Q: A phage tail assembly protein offers binders an aspartate beside a proline, with more acid nearby and greasy strands to one side. Here are the two chains.
Target: MEKVTVKLSRSYQGHDGTFDSVTLREPTYKEIFIDGLGEPQQWQPAPDGSNVLITLPDVVDDYVRKLAVTPTADNLSTLGVRDALAVGRAVLSFFQELPARETPRTGSSSASDGTQVASS
Starting binder: DERIRERREFRRLYEQAVLRAFYIKKKIKDEEERERLLEKLVEAYEKKIPSPYRWYFRLYLLAFIAQ

Co-folded model of the target and the binder:
């Protein structure tokens, strides 16, 4: 089972001691589709015909409540802004459609990828 | 129930606020006027947000504005 650990900018007091990281497990098919939590981001058309990507904070919170394993979500209510957003980004990372954007280019010629994860 | 209504109202207001913030960021070229309008937008919508969601509203809307 894949997990993501978020290193926080400082330590916080939780129910069972201090913590300085949050570990999230990946969501299951059941959680996304059967329980119907859905995707935490959506594209919406703006009035001028462009598109804006909107993060849905209530959906992100649903996922944090389900996915936080260490510590559990009830420890996270006092996170500062920077750390709260970092946890939210970790939730969003489970829904990235383009893992190949991050893949190393085997054969190690590399220049076509700019980062360990930058090219298509 | 009341929790479900609050979540729906939050979502509706949040989506509206993001679209209005997007418009202000895109169309208002004067930096001072843009910042003033965005501050007023945050304040006006925050007052309407159900209490359990105000922290999330401010957190995510300000993050969107800062992009």
């Amino acid at each position: 089972m894949e997990k993501v650990t978020v290193k926080l900018s400082r330590s916080y007091q939780g129910h069972d001691g201090t913590f300085d990281s949050v570990t999230l497990r990946e969501p299951t098919y059941k959680e996304i589709f059967i329980d119907g939590l859905g995707e935490p981001q959506q594209w919406q058309p703006a009035p001028d015909g462009s598109n804006v990507l909107i993060t849905l904070p209530d959906v992100v919170d649903d996922y944090v409540r389900k996915l936080a394993v260490t510590p559990t979500a009830d420890n996270l209510s006092t996170l500062g802004v920077r750390d709260a957003l970092a946890v939210g980004r970790a939730v969003l990372s489970f829904f990235q459609e383009l893992p190949a954007r991050e893949t190393p280019r085997t054969g190690s010629s590399s220049a076509s990828d700019g980062t360990q994860v930058a090219s298509s | 129930d009341e929790r479900i209504r609050e979540r729906r109202e939050f979502r509706r207001l949040y989506e509206q606020a993001v679209l209005r913030a997007f418009y202000i960021k895109k169309k208002i070229k004067d930096e001072e006027e843009r910042e003033r309008l965005l501050e007023k937008l945050v304040e006006a919508y925050e007052k309407k947000i159900p209490s359990p969601y105000r922290w999330y509203f401010r957190l995510y809307l300000l993050a969107f504005i800062a992009q």
What does the binder do with that aspartate?

A: It is the target's Asp58, and the binder's helix 1 grips it with two arginines, Arg7 and Arg11, while Phe10 packs on it and on Pro57. Further along, helix 1 crosses target strands that include Gln44, Ala46, Val52 and Ile54. Helix 3 covers the target's helices around Asp61, Val81 and Leu85. The structures and the verdicts alike are computed: they reflect predicted interface quality, with no experiment behind them.

Q: The starting design is the first baseline. Round one makes three mutations: Arg11Thr in helix 1, Trp55Ile and Phe64Leu in helix 3. Do they affect how the binder binds the target?

A: They seem to: binding is predicted to weaken by a large margin. Arg11 pairs with the target's Asp58 and packs on Leu56, Trp55 packs on Ala84, and Phe64 on Val52. The variant's modelled pose is too uncertain to show new contacts. Threonine has no charge to offer Asp58, a likely cost, but the three changes can't be separated.

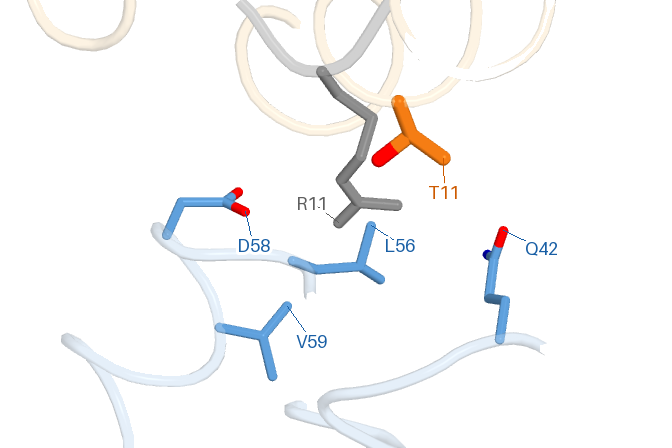
Arg11Thr near the target's Leu56 and Asp58, with the old side chain in gray, the new one in orange and the target's residues in blue. The close-ups each come from a single predicted structure, whose polar contacts are dashed; the text counts only contacts that most of the models share.

Q: I need a binder at least as good as the baseline. Does Tyr23Met with Lys26Arg, both in helix 1, clear that bar?

A: Yes, and it is predicted to surpass it. Tyr23 has no steady contact, whereas Met23 packs on the target's Pro47 and Asp48. Arg26 keeps the salt bridge Lys26 makes to Asp48 but drops its hydrogen bond to Ser50. The added packing by methionine may help, though the pair is untested apart. Both mutations enter the baseline.

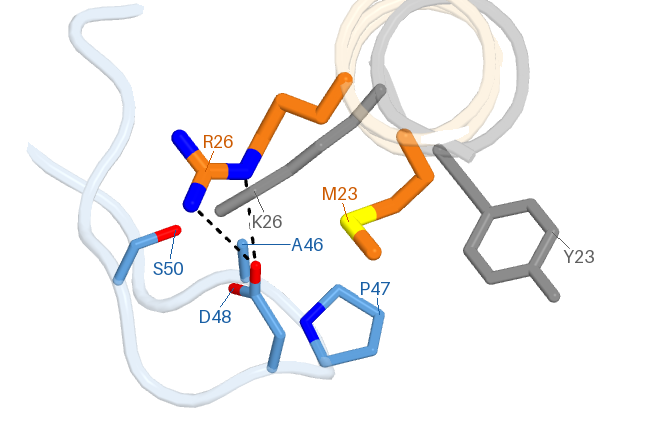
Tyr23Met and Lys26Arg near the target's Pro47, Asp48 and Ser50.

Q: Next, Tyr14Asn in helix 1 joins Leu59Met and Phe64Leu in helix 3. What is the predicted outcome for complex formation?

A: Complex formation is predicted to be strongly disfavoured. Tyr14 packs on the target's Ile54 and Pro57 and hydrogen-bonds to the backbone of Thr55; Leu59 packs on Val81 and Leu85, and Phe64 on Val52. No replacement contact can be read with confidence. Asparagine is small and polar, so it probably covers Ile54 and Pro57 poorly.

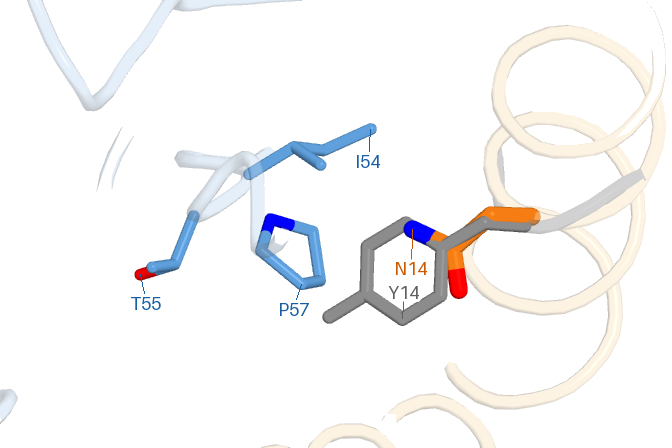
Tyr14Asn, laid onto the earlier design's pose, near the target's Ile54, Thr55 and Pro57.

Q: If Arg11Gln, Tyr14Leu and Tyr60Asn were made together, would the binder lose its grip on the target?

A: Yes, its grip is predicted to loosen a great deal. The baseline's Arg11 bridges to the target's Asp58, and Tyr60, in helix 3, packs on Thr55, Pro57 and Val60. The new pose is again unreliable. Glutamine is polar but uncharged, so losing the charge pairing is one plausible cause among three mutations.

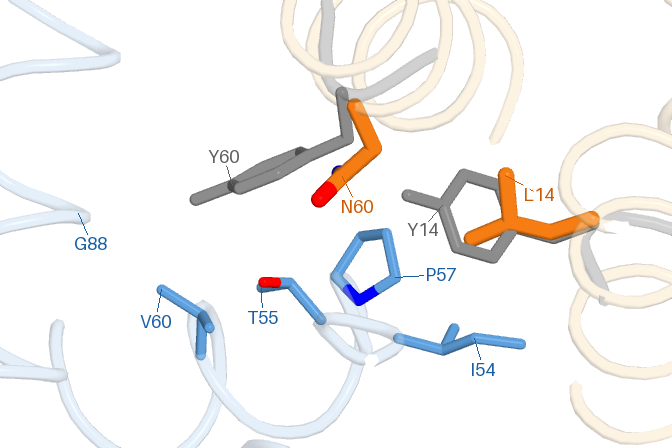
Tyr14Leu and Tyr60Asn, laid onto the earlier design's pose, near the target's Ile54, Thr55, Pro57 and Val60.

Q: True or false: relative to the baseline, Arg11Val with Glu15Tyr would favor binding to the target.

A: False; the pair is predicted to disfavor binding, and by a lot. Val11 is left with only marginal contact with the target's Asp58, its salt bridge gone. Tyr15 trades Glu15's hydrogen bond to Gln44 for packing on Gln44 and Ile54. That gain evidently doesn't make up the difference, and the lost charge at position 11 is the likelier problem.

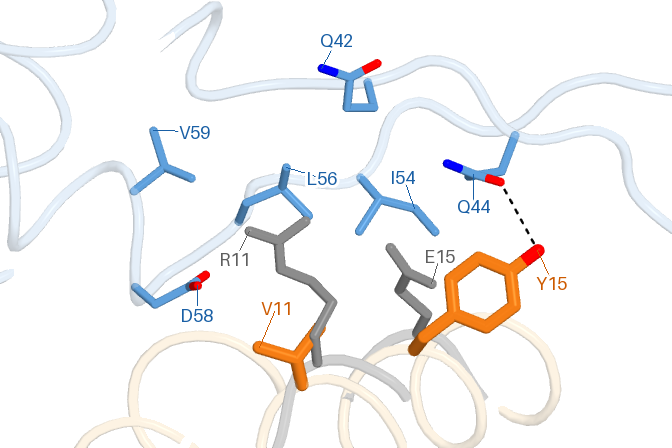
Arg11Val and Glu15Tyr near the target's Gln44, Ile54 and Asp58.

Q: Tell me whether Phe10His, Glu15Arg and Trp55Ile affect how the binder binds the target.

A: They seem to: binding is predicted to weaken sharply. Phe10's packing on the target's Pro57 and Asp58 disappears with histidine, and Ile55 loses Trp55's contact with Ala84. Arg15 does well on paper, hydrogen-bonding to Gln42 and Gln44 and packing on Leu56. A likely reason for the drop is that histidine is smaller and more polar than phenylalanine.

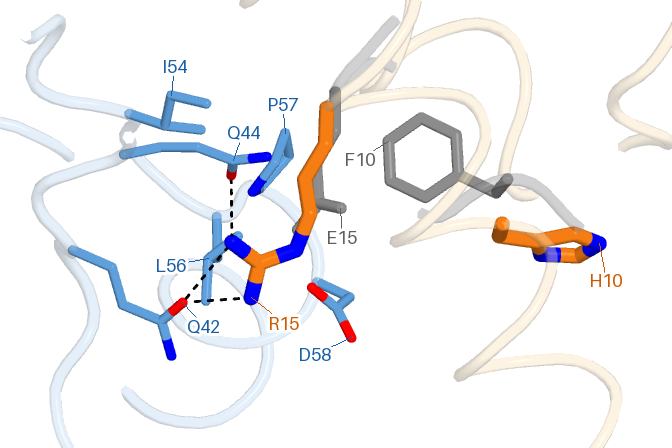
Phe10His and Glu15Arg near the target's Gln42, Gln44, Leu56, Pro57 and Asp58.

Q: Now Glu15Ile and Arg20Lys in helix 1, plus Glu33Leu in helix 2. Is this variant at least as good as the baseline?

A: Yes, it is predicted to match it, so the baseline stays as it is. Ile15 gives up the hydrogen bond to the target's Gln44 but packs on Gln44 and Leu56. Positions 20 and 33 have no steady target contact before or after. Greasy packing on Leu56 may compensate for the lost polar contact.

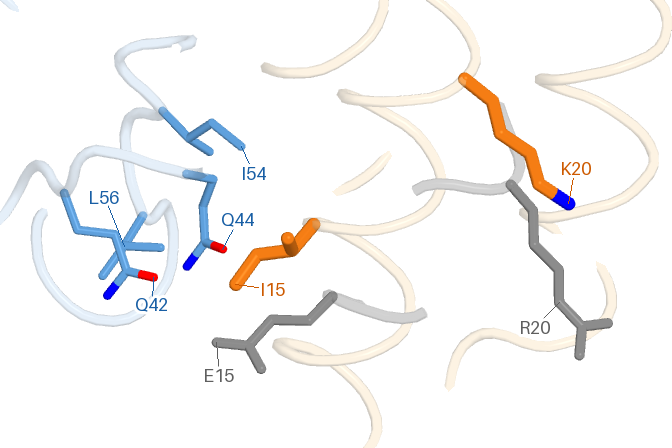
Glu15Ile and Arg20Lys near the target's Gln42, Gln44, Ile54 and Leu56.

Q: Helix 3 alone this time: Tyr60Ala and Ala63Leu. What is predicted for complex formation?

A: Complex formation is predicted to be strongly disfavoured. Tyr60 covers the target's Thr55, Pro57 and Val60, and Ala63 packs on Leu85. The variant's pose is too uncertain to show what replaces them. Alanine is far smaller than tyrosine, so lost coverage is a fair inference, while the larger Leu63 may also contribute.

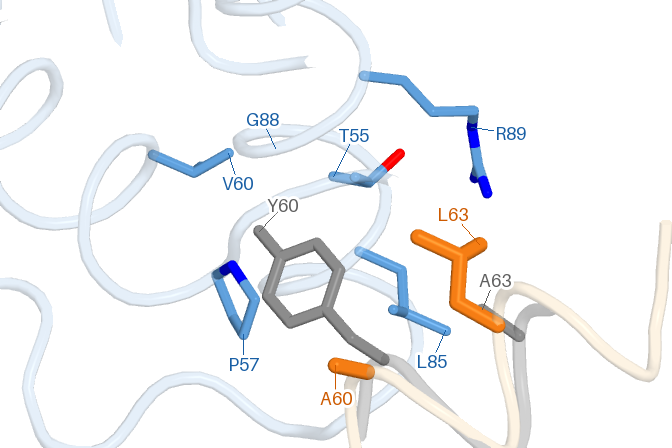
Tyr60Ala and Ala63Leu near the target's Thr55, Pro57, Val60 and Leu85.

Q: If Phe22Ile and Met23Asp were made, both in helix 1, would the binder lose its grip?

A: Yes, its grip is predicted to loosen greatly. Ile22 keeps the target's Val52 but loses Ala46, and Asp23 loses Met23's packing on Pro47 and Asp48. Arg26 gains a hydrogen bond to Ser50, which doesn't rescue the variant. The smaller, non-aromatic isoleucine probably fills less space, but the two mutations can't be told apart.

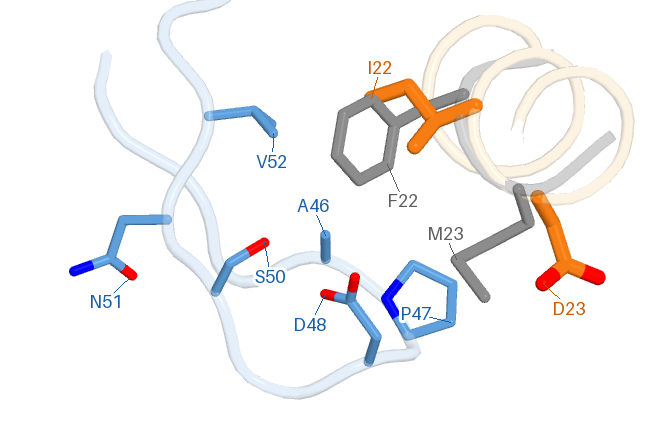
Phe22Ile and Met23Asp near the target's Ala46, Pro47, Asp48 and Val52.

Q: True or false: relative to the baseline, Glu15Ile, Met23Glu and Tyr56Leu together would favor binding.

A: True, as a prediction: binding improves. Ile15 again packs on the target's Gln44 and Leu56. Leu56, in the binder's helix 3, swaps Tyr56's hydrogen bond to Asp61 for packing on Pro57 and Asp61. Glu23 keeps only a faint contact with Pro47, so the benefit more likely comes from the greasy replacements. All three mutations enter the baseline.

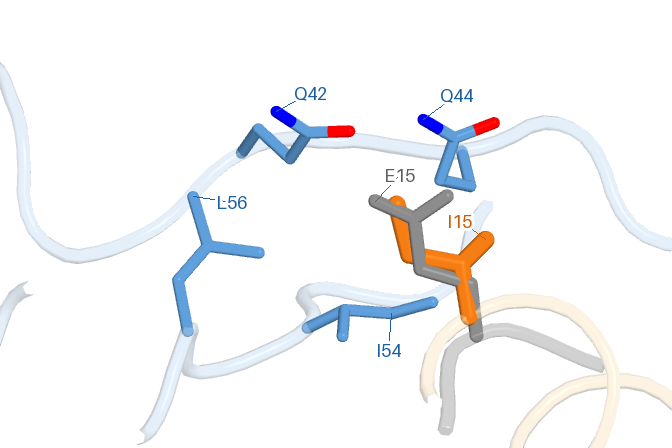
Glu15Ile near the target's Gln42, Gln44, Ile54 and Leu56.

Q: From that new baseline, do Arg7Ile, Phe22Leu and Leu59Glu affect how the binder binds the target?

A: They seem to: binding is predicted to weaken plainly. Ile7 still packs on the target's Asp58 but loses the salt bridges to Asp58 and Asp62. Leu22 keeps Val52 and loses Ala46. Glu59 holds on to Val81 but not Ala84 or Leu85, perhaps because a charged side chain suits that greasy patch badly.

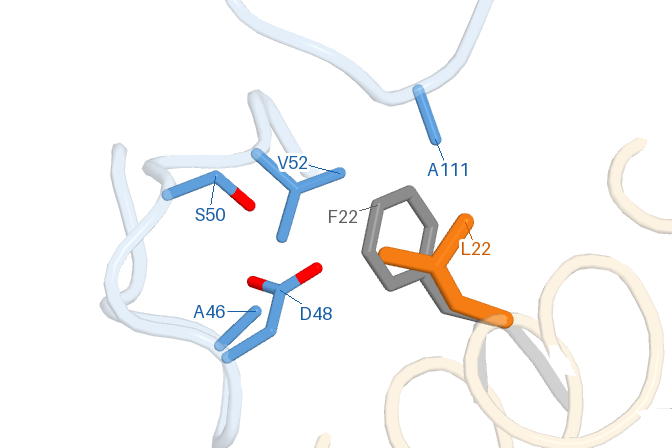
Phe22Leu near the target's Ala46, Ser50 and Val52.

Q: Does the Tyr14Trp and Tyr60Glu variant come out at least as good as the baseline?

A: No, it is predicted to fall far short. Trp14 hydrogen-bonds to the backbone of the target's Thr55 and packs on Pro57 and Ser119, but loses Ile54. Glu60 keeps Pro57 and reaches Ser119 and the backbone of Ser120, while giving up Thr55, Val60 and Leu85. Putting a charge where tyrosine covers greasy residues is a likely cost.

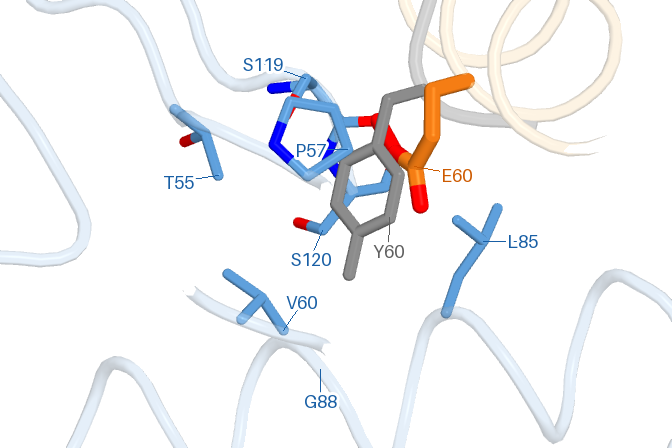
Tyr60Glu near the target's Thr55, Pro57, Val60, Leu85, Ser119 and Ser120.

Q: Three helix 3 mutations follow: Trp55Tyr, Tyr60Phe and Phe64Gln. What is predicted for complex formation?

A: Complex formation is predicted to be disfavoured, by a plain margin. Phe60 keeps the target's Thr55, Pro57 and Val60 but loses Leu85. Gln64 exchanges packing on Val52 for a hydrogen bond to the backbone of Leu53. Trp55 has no steady contact in this baseline, and Tyr55 adds little. Polar glutamine is probably a poor partner for Val52.

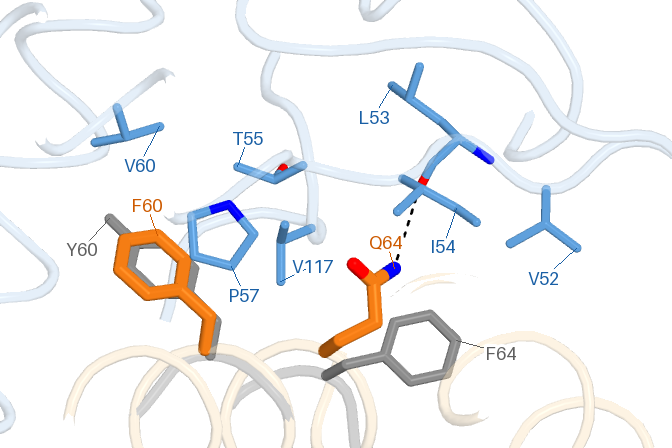
Tyr60Phe and Phe64Gln near the target's Val52, Leu53, Thr55, Pro57 and Val60.

Q: If Arg7His, Ile15Pro and Leu56Arg were made, would the binder lose its grip on the target?

A: Yes, its grip is predicted to loosen badly. His7 keeps packing and a hydrogen bond at the target's Asp58, without the salt bridges. Pro15 has only weak contacts and loses Leu56. Arg56 gains a salt bridge to Asp61 but sits near the target's Arg65, a like charge. Proline also tends to disrupt helices, so several causes are possible.

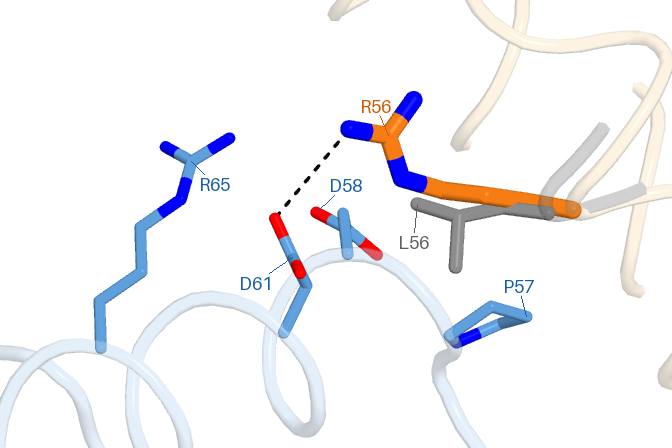
Leu56Arg near the target's Pro57, Asp58, Asp61 and Arg65.

Q: True or false: relative to the baseline, Phe10Lys, Tyr14Phe and Ala63Arg would favor binding to the target.

A: False; they are predicted to disfavor binding strongly. Lys10 loses Phe10's packing on the target's Pro57 and Asp58. Phe14 keeps both Ile54 and Pro57, so it looks the least suspect. Arg63 still packs on Leu85 but comes close to the target's Arg89, where like charges probably repel.

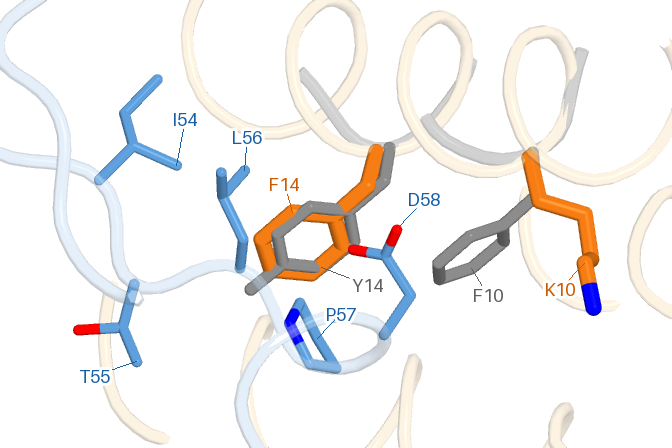
Phe10Lys and Tyr14Phe near the target's Ile54, Pro57 and Asp58.

Q: Do Arg7Ser and Phe10Tyr, both in helix 1, affect how the binder binds the target?

A: They seem to: binding is predicted to weaken, plainly rather than drastically. Ser7 has only a slight contact with the target's Asp58 and no salt bridges, and Tyr10 makes no steady contact. The binder's Phe57 moves onto Pro57 and Asp58, perhaps softening the loss. Serine's lack of charge is the simplest explanation, though Tyr10 may share the blame.

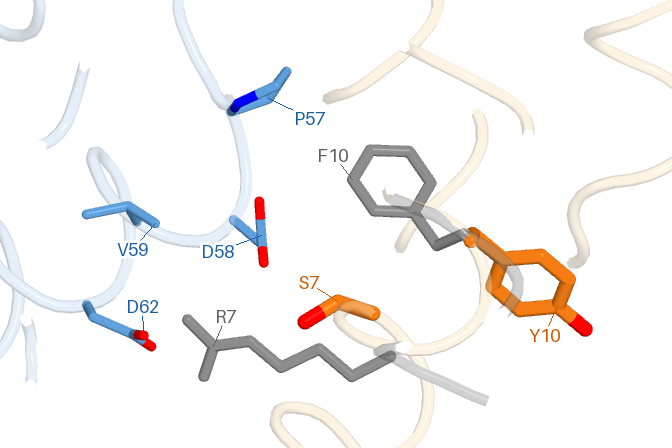
Arg7Ser and Phe10Tyr near the target's Pro57, Asp58 and Asp62.

Q: Does Phe22His, with Lys27Thr and the helix 2 mutation Lys40Ala, give a binder at least as good as the baseline?

A: Yes, it is predicted to match it, and the baseline is unchanged. His22 still packs on the target's Val52, loses Ala46 and gains a hydrogen bond to Ser50. Positions 27 and 40 have no steady target contact either way. Histidine is aromatic and also polar, which may let the new bond offset the lost packing.

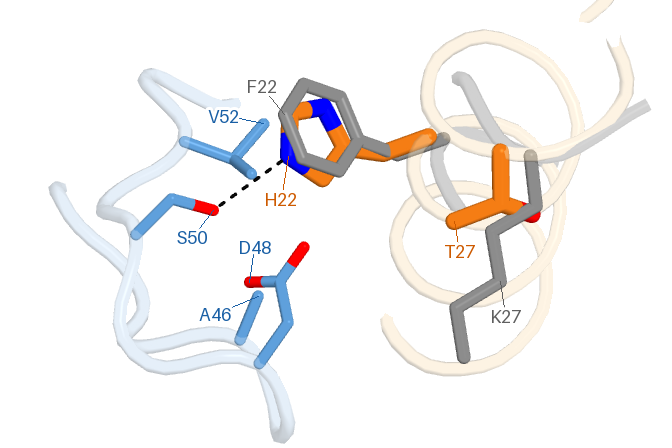
Phe22His and Lys27Thr near the target's Ala46, Asp48, Ser50 and Val52.

Q: Then Ile15Arg and Leu19Tyr in helix 1, with Tyr45Phe in helix 2. What is predicted for complex formation?

A: Complex formation is predicted to be strongly disfavoured, and the contacts don't explain why. Tyr19 keeps the target's Val52 and Ile54 and adds Gln44, Pro45, Ala46 and Pro47. Arg15 hydrogen-bonds to Gln42 and Gln44, though it loses Leu56. Position 45 has no steady contact. More contacts do not guarantee a better prediction.

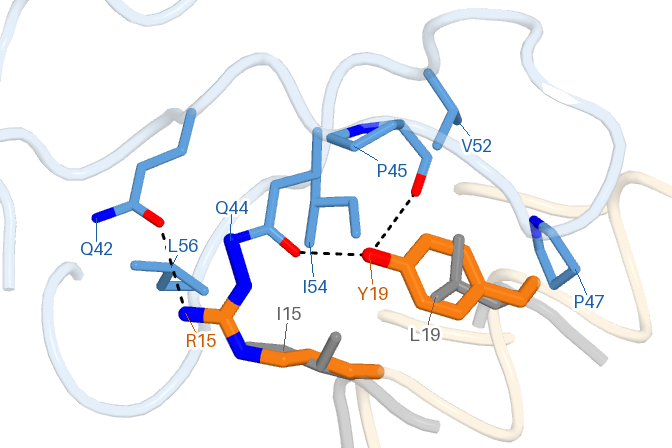
Ile15Arg and Leu19Tyr near the target's Gln42, Gln44, Pro45, Pro47, Val52 and Ile54.

Q: And if Leu19Met and Tyr60Arg were made, would the binder lose its grip?

A: Yes, its grip is predicted to loosen greatly. Met19 keeps the target's Val52 and adds Gln44 and Ala46, but loses Ile54. Arg60 retains only Pro57 of the four residues Tyr60 packs on. That lost coverage is the likelier cause, since a charged side chain suits this greasy surface poorly.

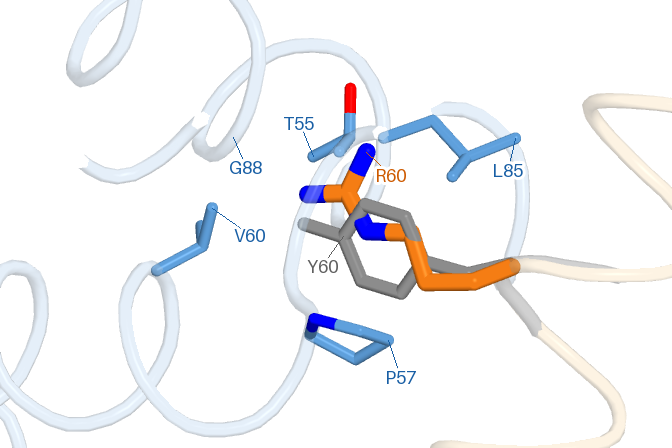
Tyr60Arg near the target's Thr55, Pro57, Val60 and Leu85.

Q: Which design stands at the end?

A: The baseline from the Glu15Ile, Met23Glu and Tyr56Leu round, which also carries Lys26Arg. It is predicted to be far better than the starting design.
Final binder: DERIRERREFRRLYIQAVLRAFEIKRKIKDEEERERLLEKLVEAYEKKIPSPYRWLFRLYLLAFIAQ

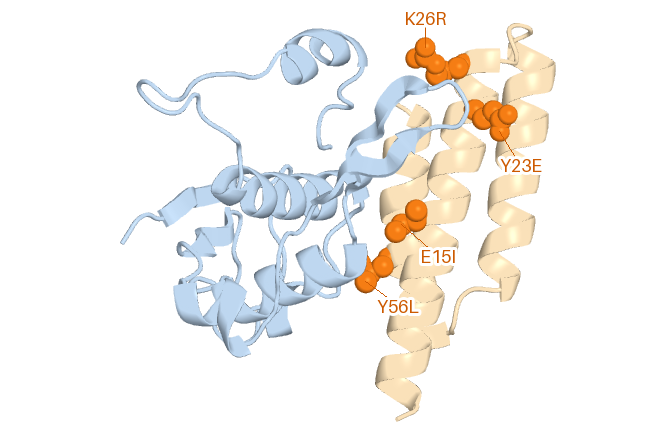
The whole final complex, with the target in pale blue, the binder in pale orange and the side chains that differ from the start as orange spheres.

Q: So what does this target want from a binder?

A: The predictions favor positive charge facing the target's acids: Arg7 and Arg11 at Asp58, with Arg7 also reaching Asp62, and Arg26 at Asp48. Every uncharged replacement tried at 7 or 11 sits in a losing round, always alongside other mutations.

Between those charges, they favor greasy and aromatic side chains. Phe10 belongs on Pro57 and Asp58, and all three substitutes lose that contact. Tyr60 covers Thr55, Pro57, Val60 and Leu85, and no replacement holds all four. Leu59 and Ala63 suit the patch around Leu85, and Phe64 suits Val52. Leu19 also looks worth keeping, though its contacts don't show why. Isoleucine at 15 and leucine at 56 are favored, while at 22 phenylalanine and histidine look interchangeable.

What to avoid is charge at 59, 60 or 63, arginine at 56, proline at 15, and trading broad packing for a lone hydrogen bond at 64. Some positions stay unsettled: at 23, methionine and glutamate appear in improving rounds but aspartate in a losing one, and the roles of Tyr14 and Trp55 are never separated from their companions.